# Minibinder mutations against Mycoplasma ribosomal protein bL27

The target is large ribosomal subunit protein bL27 from Mycoplasma.

Target sequence: MFDLQFFASKKGVGSTKNGRDSRPKYRGAKLSDGQFTNAGQIIYRQKGNVIYPGKNVGQGNDFTLFALKSGWVRYEPFGKGKKRVLVLENR

Starting binder sequence: QPLTDEEYEIFEEYMARGGQEYERQGLAELLDIELFVNFMIAYMRRELSEEDYEIFERAFRAAFQ

All structures and effects on binding are computed estimates that have not been tested experimentally.

## M15T/L31H/A63N

Predicted binding for the M15T/L31H/A63N variant is far weaker than for the parent sequence, initially the starting binder. In the parent, M15 in helix 1 rests against target G40 and F66, loop residue L31 against target K69, and A63 in helix 3 forms a backbone hydrogen bond with target N61. All three replacements are more polar and may sacrifice hydrophobic contact, but the variant has no reliable pose to show this.

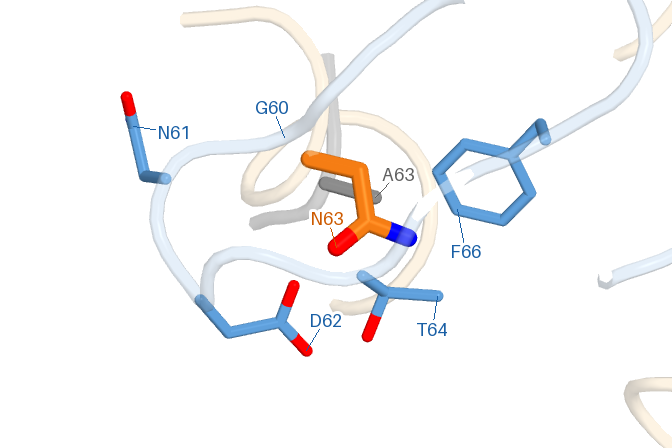
Binder A63N, overlaid on the parent pose, with the old side chain gray, the new one orange and target G60, N61, D62, T64 and F66 blue. Here and below, any dashes link polar atoms that lie close in one sampled model; a bond that most other predictions lack is treated as absent in the text.

## D5E/F11Y/F36Y

D5E/F11Y/F36Y in the binder is predicted to weaken binding greatly. The parent's D5 hydrogen-bonds to target Y26, while F11 and F36 (helix 2) lie against target I42 and G40, respectively. The mutations lengthen the acid and add hydroxyls to rings in nonpolar contacts. The variant cannot be placed reliably, and this design does not separate their effects.

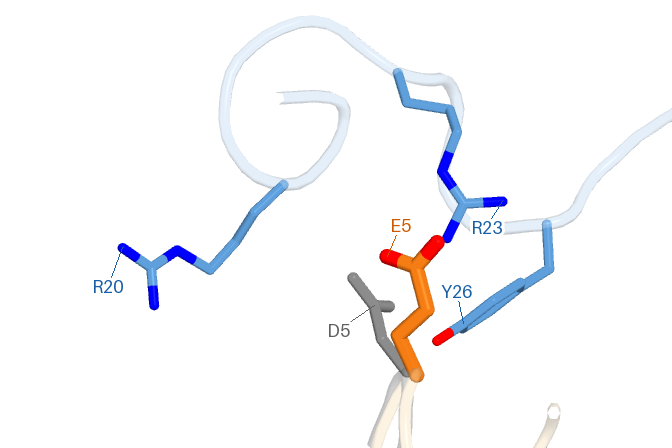
Binder D5E, overlaid on the parent pose, near target R20, R23 and Y26.

## D5S/E23V/L31S

The computed verdict on D5S/E23V/L31S is much worse binding. Besides shortening D5 and L31, the design removes the helix 1 glutamate that hydrogen-bonds to target S70 and the backbone of target A39. Valine's side chain cannot form such bonds, a plausible contributor, although the variant's pose is uncertain.

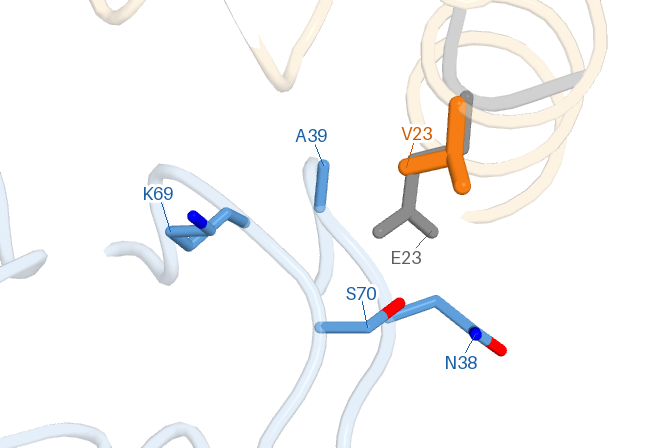
Binder E23V, overlaid on the parent pose, near target N38, A39, K69 and S70.

## Y8Q/I41A/A63I

The next design, Y8Q/I41A/A63I, sharply reduces predicted binding. Binder Y8 lies against target Y26 and R45 and hydrogen-bonds to the latter, and glutamine lacks its broad aromatic face. Binder I41 has no stable target contact, while A63 bonds through its backbone. No dependable pose emerges, and the loss cannot be assigned to one mutation.

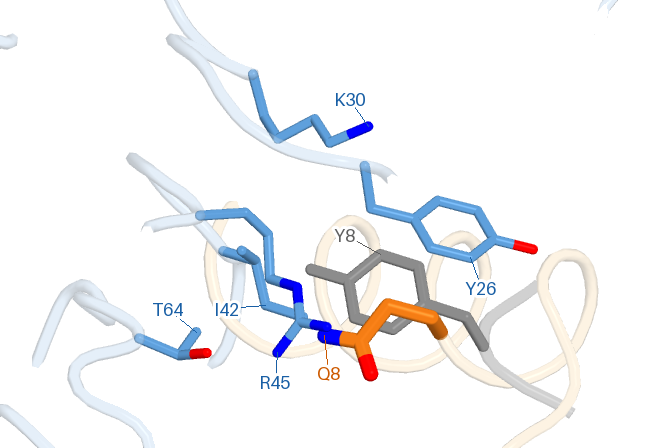
Binder Y8Q, overlaid on the parent pose, near target Y26, I42 and R45.

## G19A/Y22W/E29F

Modeled binding for G19A/Y22W/E29F falls far below that of the parent sequence. The original residues only graze the target: G19 at A39 and G40, Y22 at A39, and E29 at K69. Each replacement is larger and could crowd the interface edge, but no trustworthy pose is available to check.

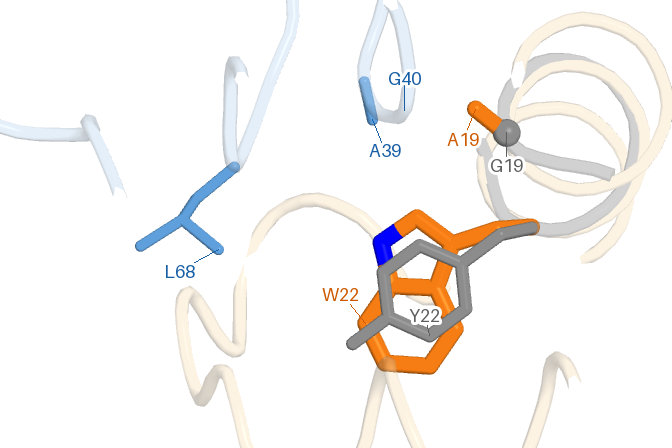
Binder G19A/Y22W, overlaid on the parent pose, near target A39, G40 and L68.

## A16V

A16V in the binder is expected to weaken binding. The helix 1 alanine only brushes target A39, G40 and Q41, whereas valine settles against Q41. The firmer contact does not explain the decline.

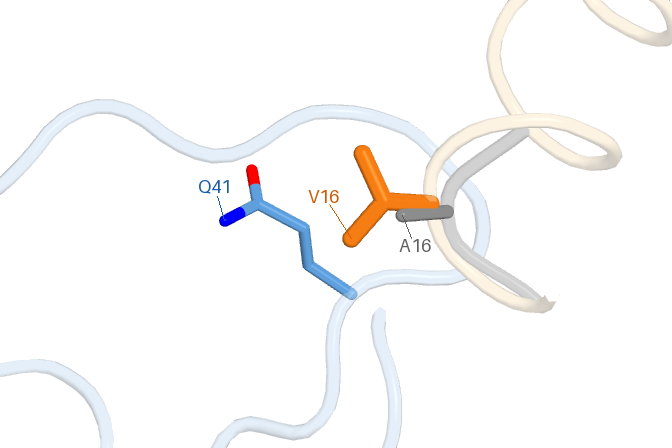
Binder A16V beside target Q41.

## Y8R

For Y8R, the predicted verdict is worse binding, and the pose is unresolved. Arginine replaces the ring that meets target Y26 and R45, and would bring a positive charge close to R45. Both substitutions tried at position 8 remove the ring, consistent with a preference for an aromatic side chain.

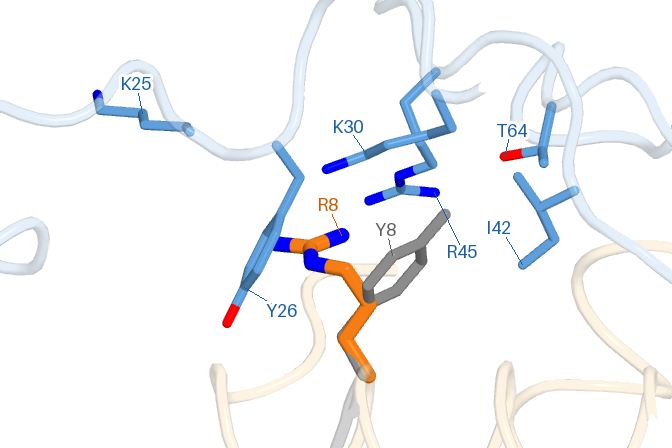
Binder Y8R, overlaid on the parent pose, near target K25, Y26, I42 and R45.

## F64L

F64L lowers computed binding substantially. In the parent, F64 in helix 3 contacts target F66, a strand residue that binder M15 also reaches. Leucine is hydrophobic but smaller and not flat, and the variant has no well-defined pose. Hydrophobicity alone therefore seems insufficient here.

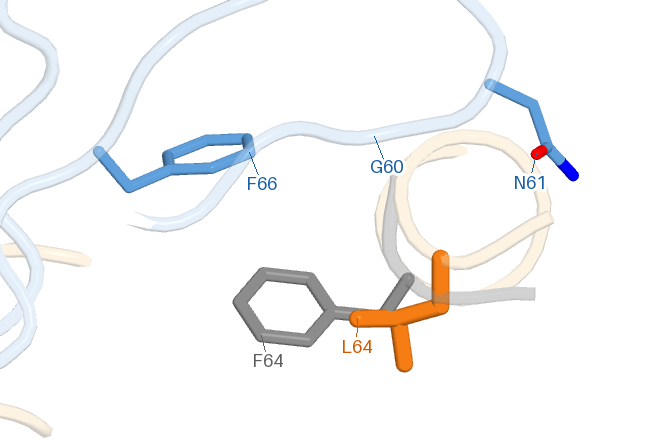
Binder F64L, overlaid on the parent pose, near target G60, N61 and F66.

## F11Y

Predicted binding for F11Y alone is far weaker than for the parent sequence. F11 rests against target I42, and adding a hydroxyl leaves the binder without a reliable placement. Burying that polar group without a hydrogen-bond partner may be costly. This mutation could by itself account for the earlier D5E/F11Y/F36Y result.

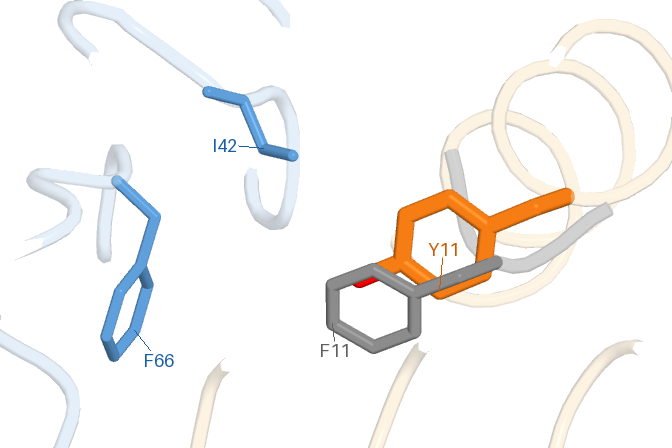
Binder F11Y near target I42 and F66.

## A16V/L31D/A63I

A16V/L31D/A63I in the binder is predicted to strengthen binding, and this design becomes the parent sequence. V16 contacts target N38 and Q41. D31 trades leucine's contact with target K69 for a hydrogen bond to the backbone of target N56. I63 keeps the backbone bond to target N61, adds one to target D62, and lays its side chain against D62.

Elsewhere, binder F36 gains contact with target L68, and binder E23 with target K69. E23 also loses its bond to target A39, and binder E29 approaches the like-charged target E89. Because A16V alone is unfavorable, the gain probably comes from the other mutations or from the combination.

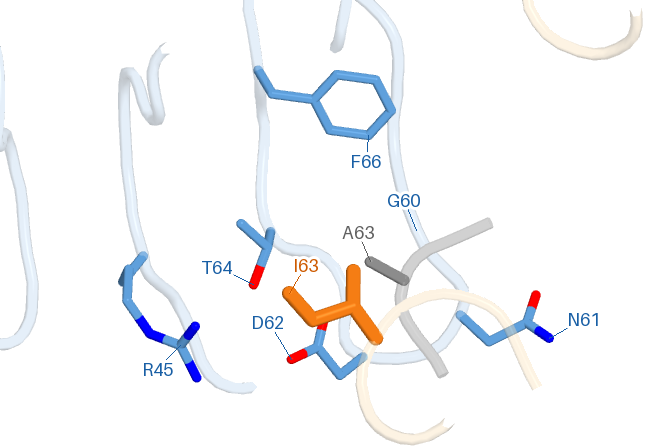
Binder A63I near target G60, N61, D62, T64 and F66.

## D5W

The computed verdict on D5W is essentially unchanged binding, and the parent sequence is kept. D5 now only grazes target K25, while tryptophan lies against target R23 and K25. The added contact may offset the loss of a negative charge near these basic residues.

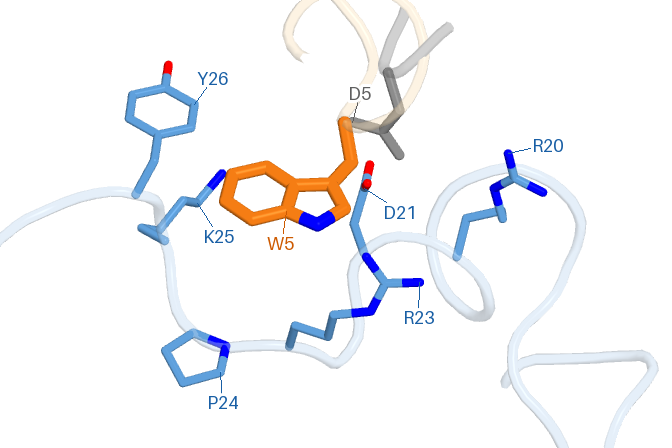
Binder D5W near target R23, K25 and Y26.

## A42P

A42P improves predicted binding and is carried forward in the new parent sequence. Neither residue at this helix 2 position makes stable contact with the target. The gains appear in helix 1, where D5 forms a salt bridge with target R45, and E12 contacts target Q41 and hydrogen-bonds to the backbone of target I42. Proline often bends a helix, so it may act indirectly by adjusting how the binder's helices sit.

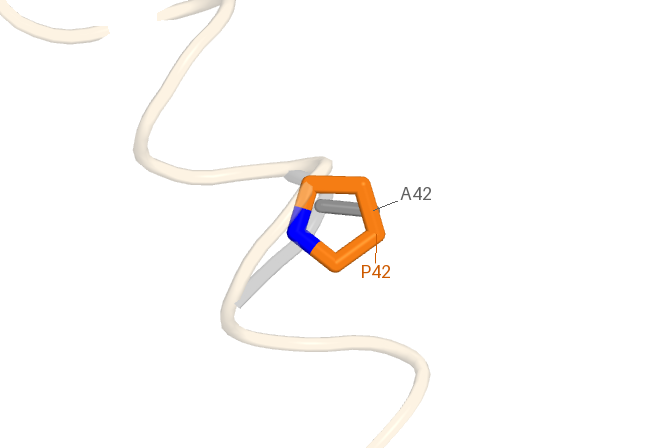
Binder A42P, with the old binder overlaid on the new pose and no target residue close enough to be drawn.

## E13L/A28G/Q65R

Modeled binding for E13L/A28G/Q65R is much weaker than for the parent sequence. Position 13 makes no stable target contact in either form. Loop residue A28 rests against target K69, whereas glycine only skims L68 and K69 and may loosen the loop. The terminal R65 gains a backbone hydrogen bond to target N61, but binder E12 and D31 lose their packing with target Q41 and N56, respectively.

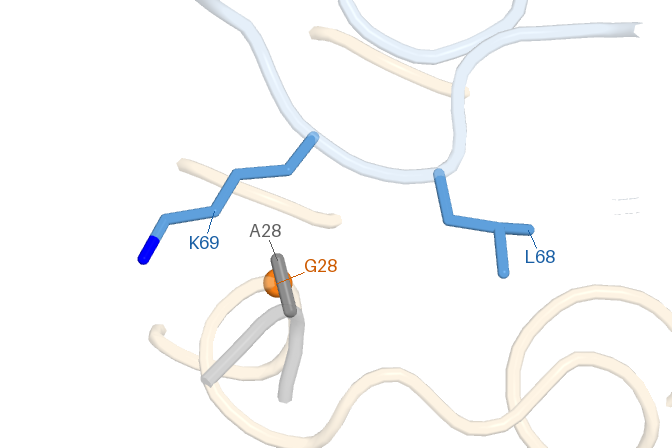
Binder A28G beside target L68 and K69.

## V37R

V37R in the binder is expected to weaken binding severely. Neither side chain has a stable target contact, yet the binder's D5 salt bridge to target R45 and E12 contact with target Q41 both disappear. A long, charged residue in helix 2 may disturb the internal packing that positions helix 1.

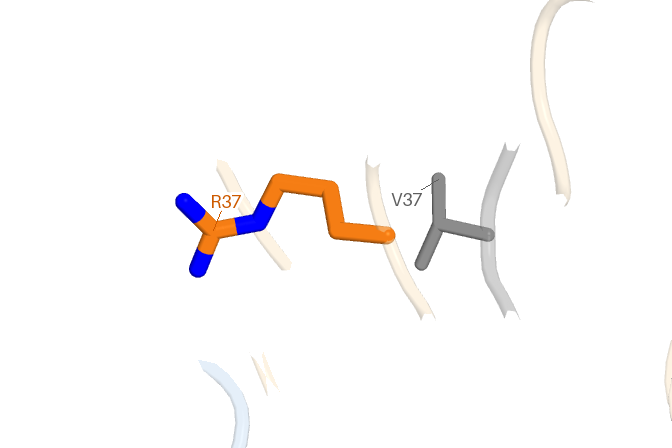
Binder V37R, with no target residue close enough to be drawn.

## E12D/Y14R/I55V

For E12D/Y14R/I55V, the predicted verdict is worse binding. The shorter D12 retains its contact and hydrogen bond with target I42 but no longer lies against target Q41. Binder positions 14 and 55 make no stable target contacts before or after. The pose shifts and binder V16 regains contact with target N38, so the shorter acid is only one possible cause.

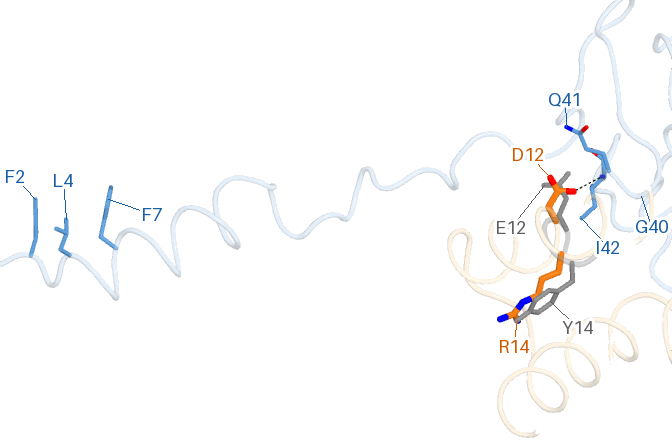
Binder E12D/Y14R with target G40, Q41 and I42, as well as F2, L4 and F7.

## Y14I/G19I/A62K

Y14I/G19I/A62K causes a large drop in computed binding. I19 presses against target A39, which glycine only brushed. Position 14 still lacks stable target contact, and K62, like the alanine before it, only grazes target D62. The binder shifts, separating M15 from target G40 and F66, and E23 from target A39. Bulk at position 19 may wedge helix 1 away from the target.

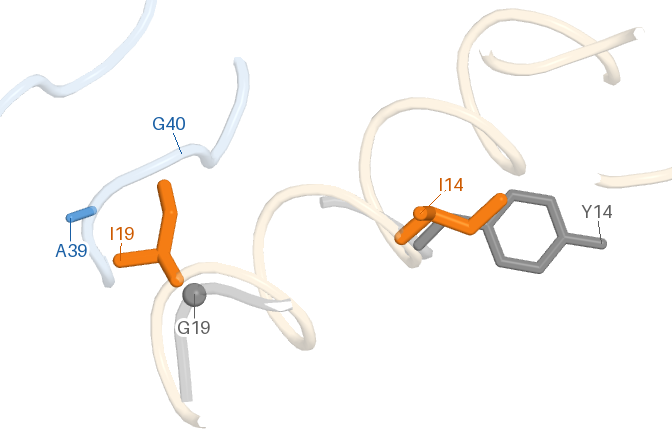
Binder G19I/Y14I near target A39 and G40, with the old binder overlaid on the new pose.

## D32A/E51L/Q65M

Predicted binding for D32A/E51L/Q65M is lower than for the parent sequence. Positions 32 and 65 remain in marginal contact with target L68 and N61, respectively, and position 51 has no stable contact, so local changes explain little. The pose shifts, however. Binder D5 leaves target R45 for K25 and Y26, Y8 loses its hydrogen bond to target D62, and E12 loses target Q41, while V16 gains target N38.

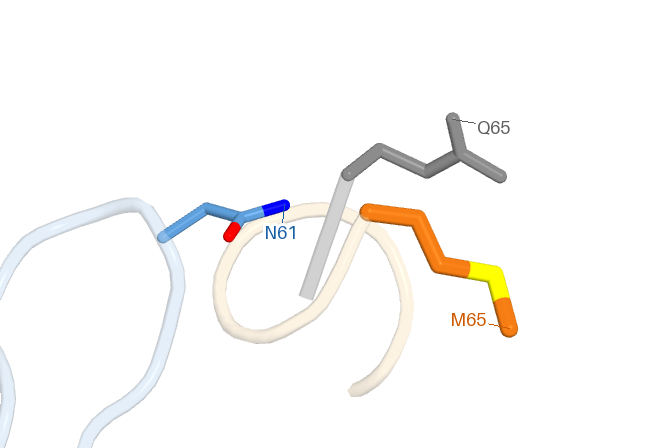
Binder Q65M beside target N61.

## E6D/G19M/D31E

E6D/G19M/D31E in the binder is predicted to weaken binding greatly. Position 6 has no stable target contact in either form. M19 reaches target A39, G40 and L68, but the longer E31 loses the hydrogen bond to target N56 and only skims K55 and N56. In the shifted pose, binder F11 gains target I42, while D5, Y8 and E23 lose their interactions with target R45, D62 and A39, respectively. Crowding at position 19 and a poorer fit at position 31 may both contribute.

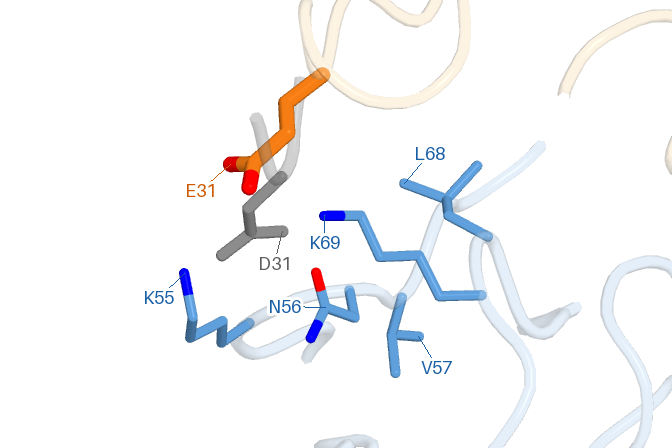
Binder D31E near target K55, N56, V57, L68 and K69.

## I33V

The computed verdict on I33V is worse binding. I33 in helix 2 covers target G58, Q59 and L68. Valine keeps G58 and L68 but exchanges Q59 for F66, suggesting that isoleucine's extra carbon fills this surface better. The parent sequence is kept.

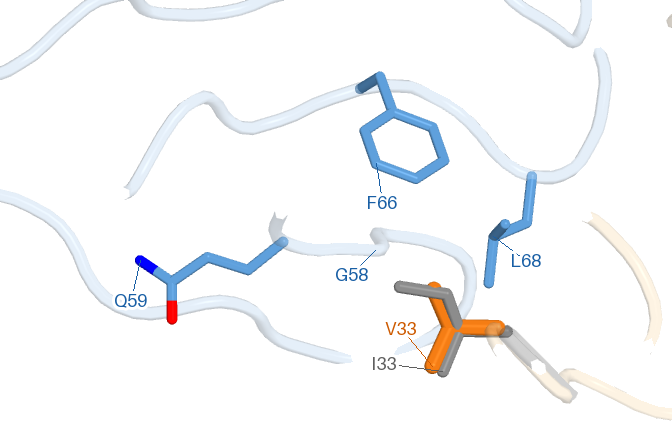
Binder I33V near target G58, Q59, F66 and L68.

## Final design and target preferences

The best design overall carries A16V/L31D/A42P/A63I. Its predicted binding is far stronger than that of the starting binder, and its interface is modeled with confidence.

Final binder sequence: QPLTDEEYEIFEEYMVRGGQEYERQGLAELDDIELFVNFMIPYMRRELSEEDYEIFERAFRAIFQ

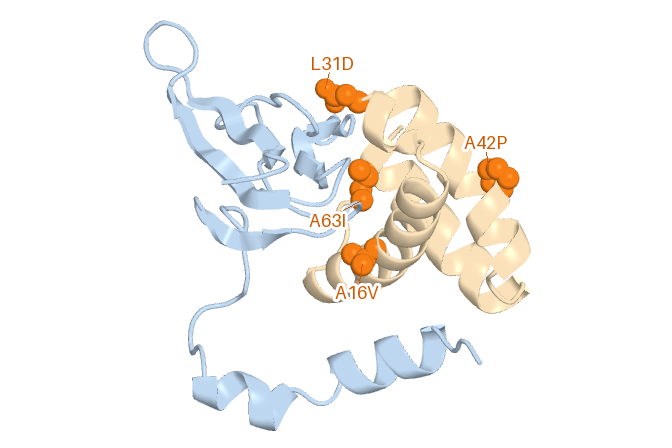
The final complex, with the target pale blue, the binder pale orange and side chains that differ from the start shown as orange spheres.

The predictions favor nonpolar coverage of the target surface around F66 and L68. Binder M15 and F64 meet target F66, while I33 and F36 meet target L68. Shape appears to matter, since single mutations support phenylalanine over leucine at position 64 and isoleucine over valine at position 33. In the starting binder, they also favor phenylalanine over tyrosine at position 11 and tyrosine over arginine at position 8.

Around this patch, the models favor acidic and hydrogen-bonding side chains. Binder D5 and E29 form salt bridges with target R45 and K69, respectively. Y8 hydrogen-bonds to target D62, E12 to the backbone of target I42, E23 to target S70, and D31 to the backbone of target N56. Binder I63 adds backbone pairing with target N61 and D62. V16, D31 and I63 are supported only as a set, and position 5 tolerated tryptophan before its salt bridge formed.

The predictions argue against enlarging binder G19 opposite target A39, although this was tested only alongside other mutations. They also caution against treating positions outside the interface as free to change: in helix 2, proline is favored at position 42 and arginine strongly disfavored at position 37, apparently through their effects on the contacts of helix 1.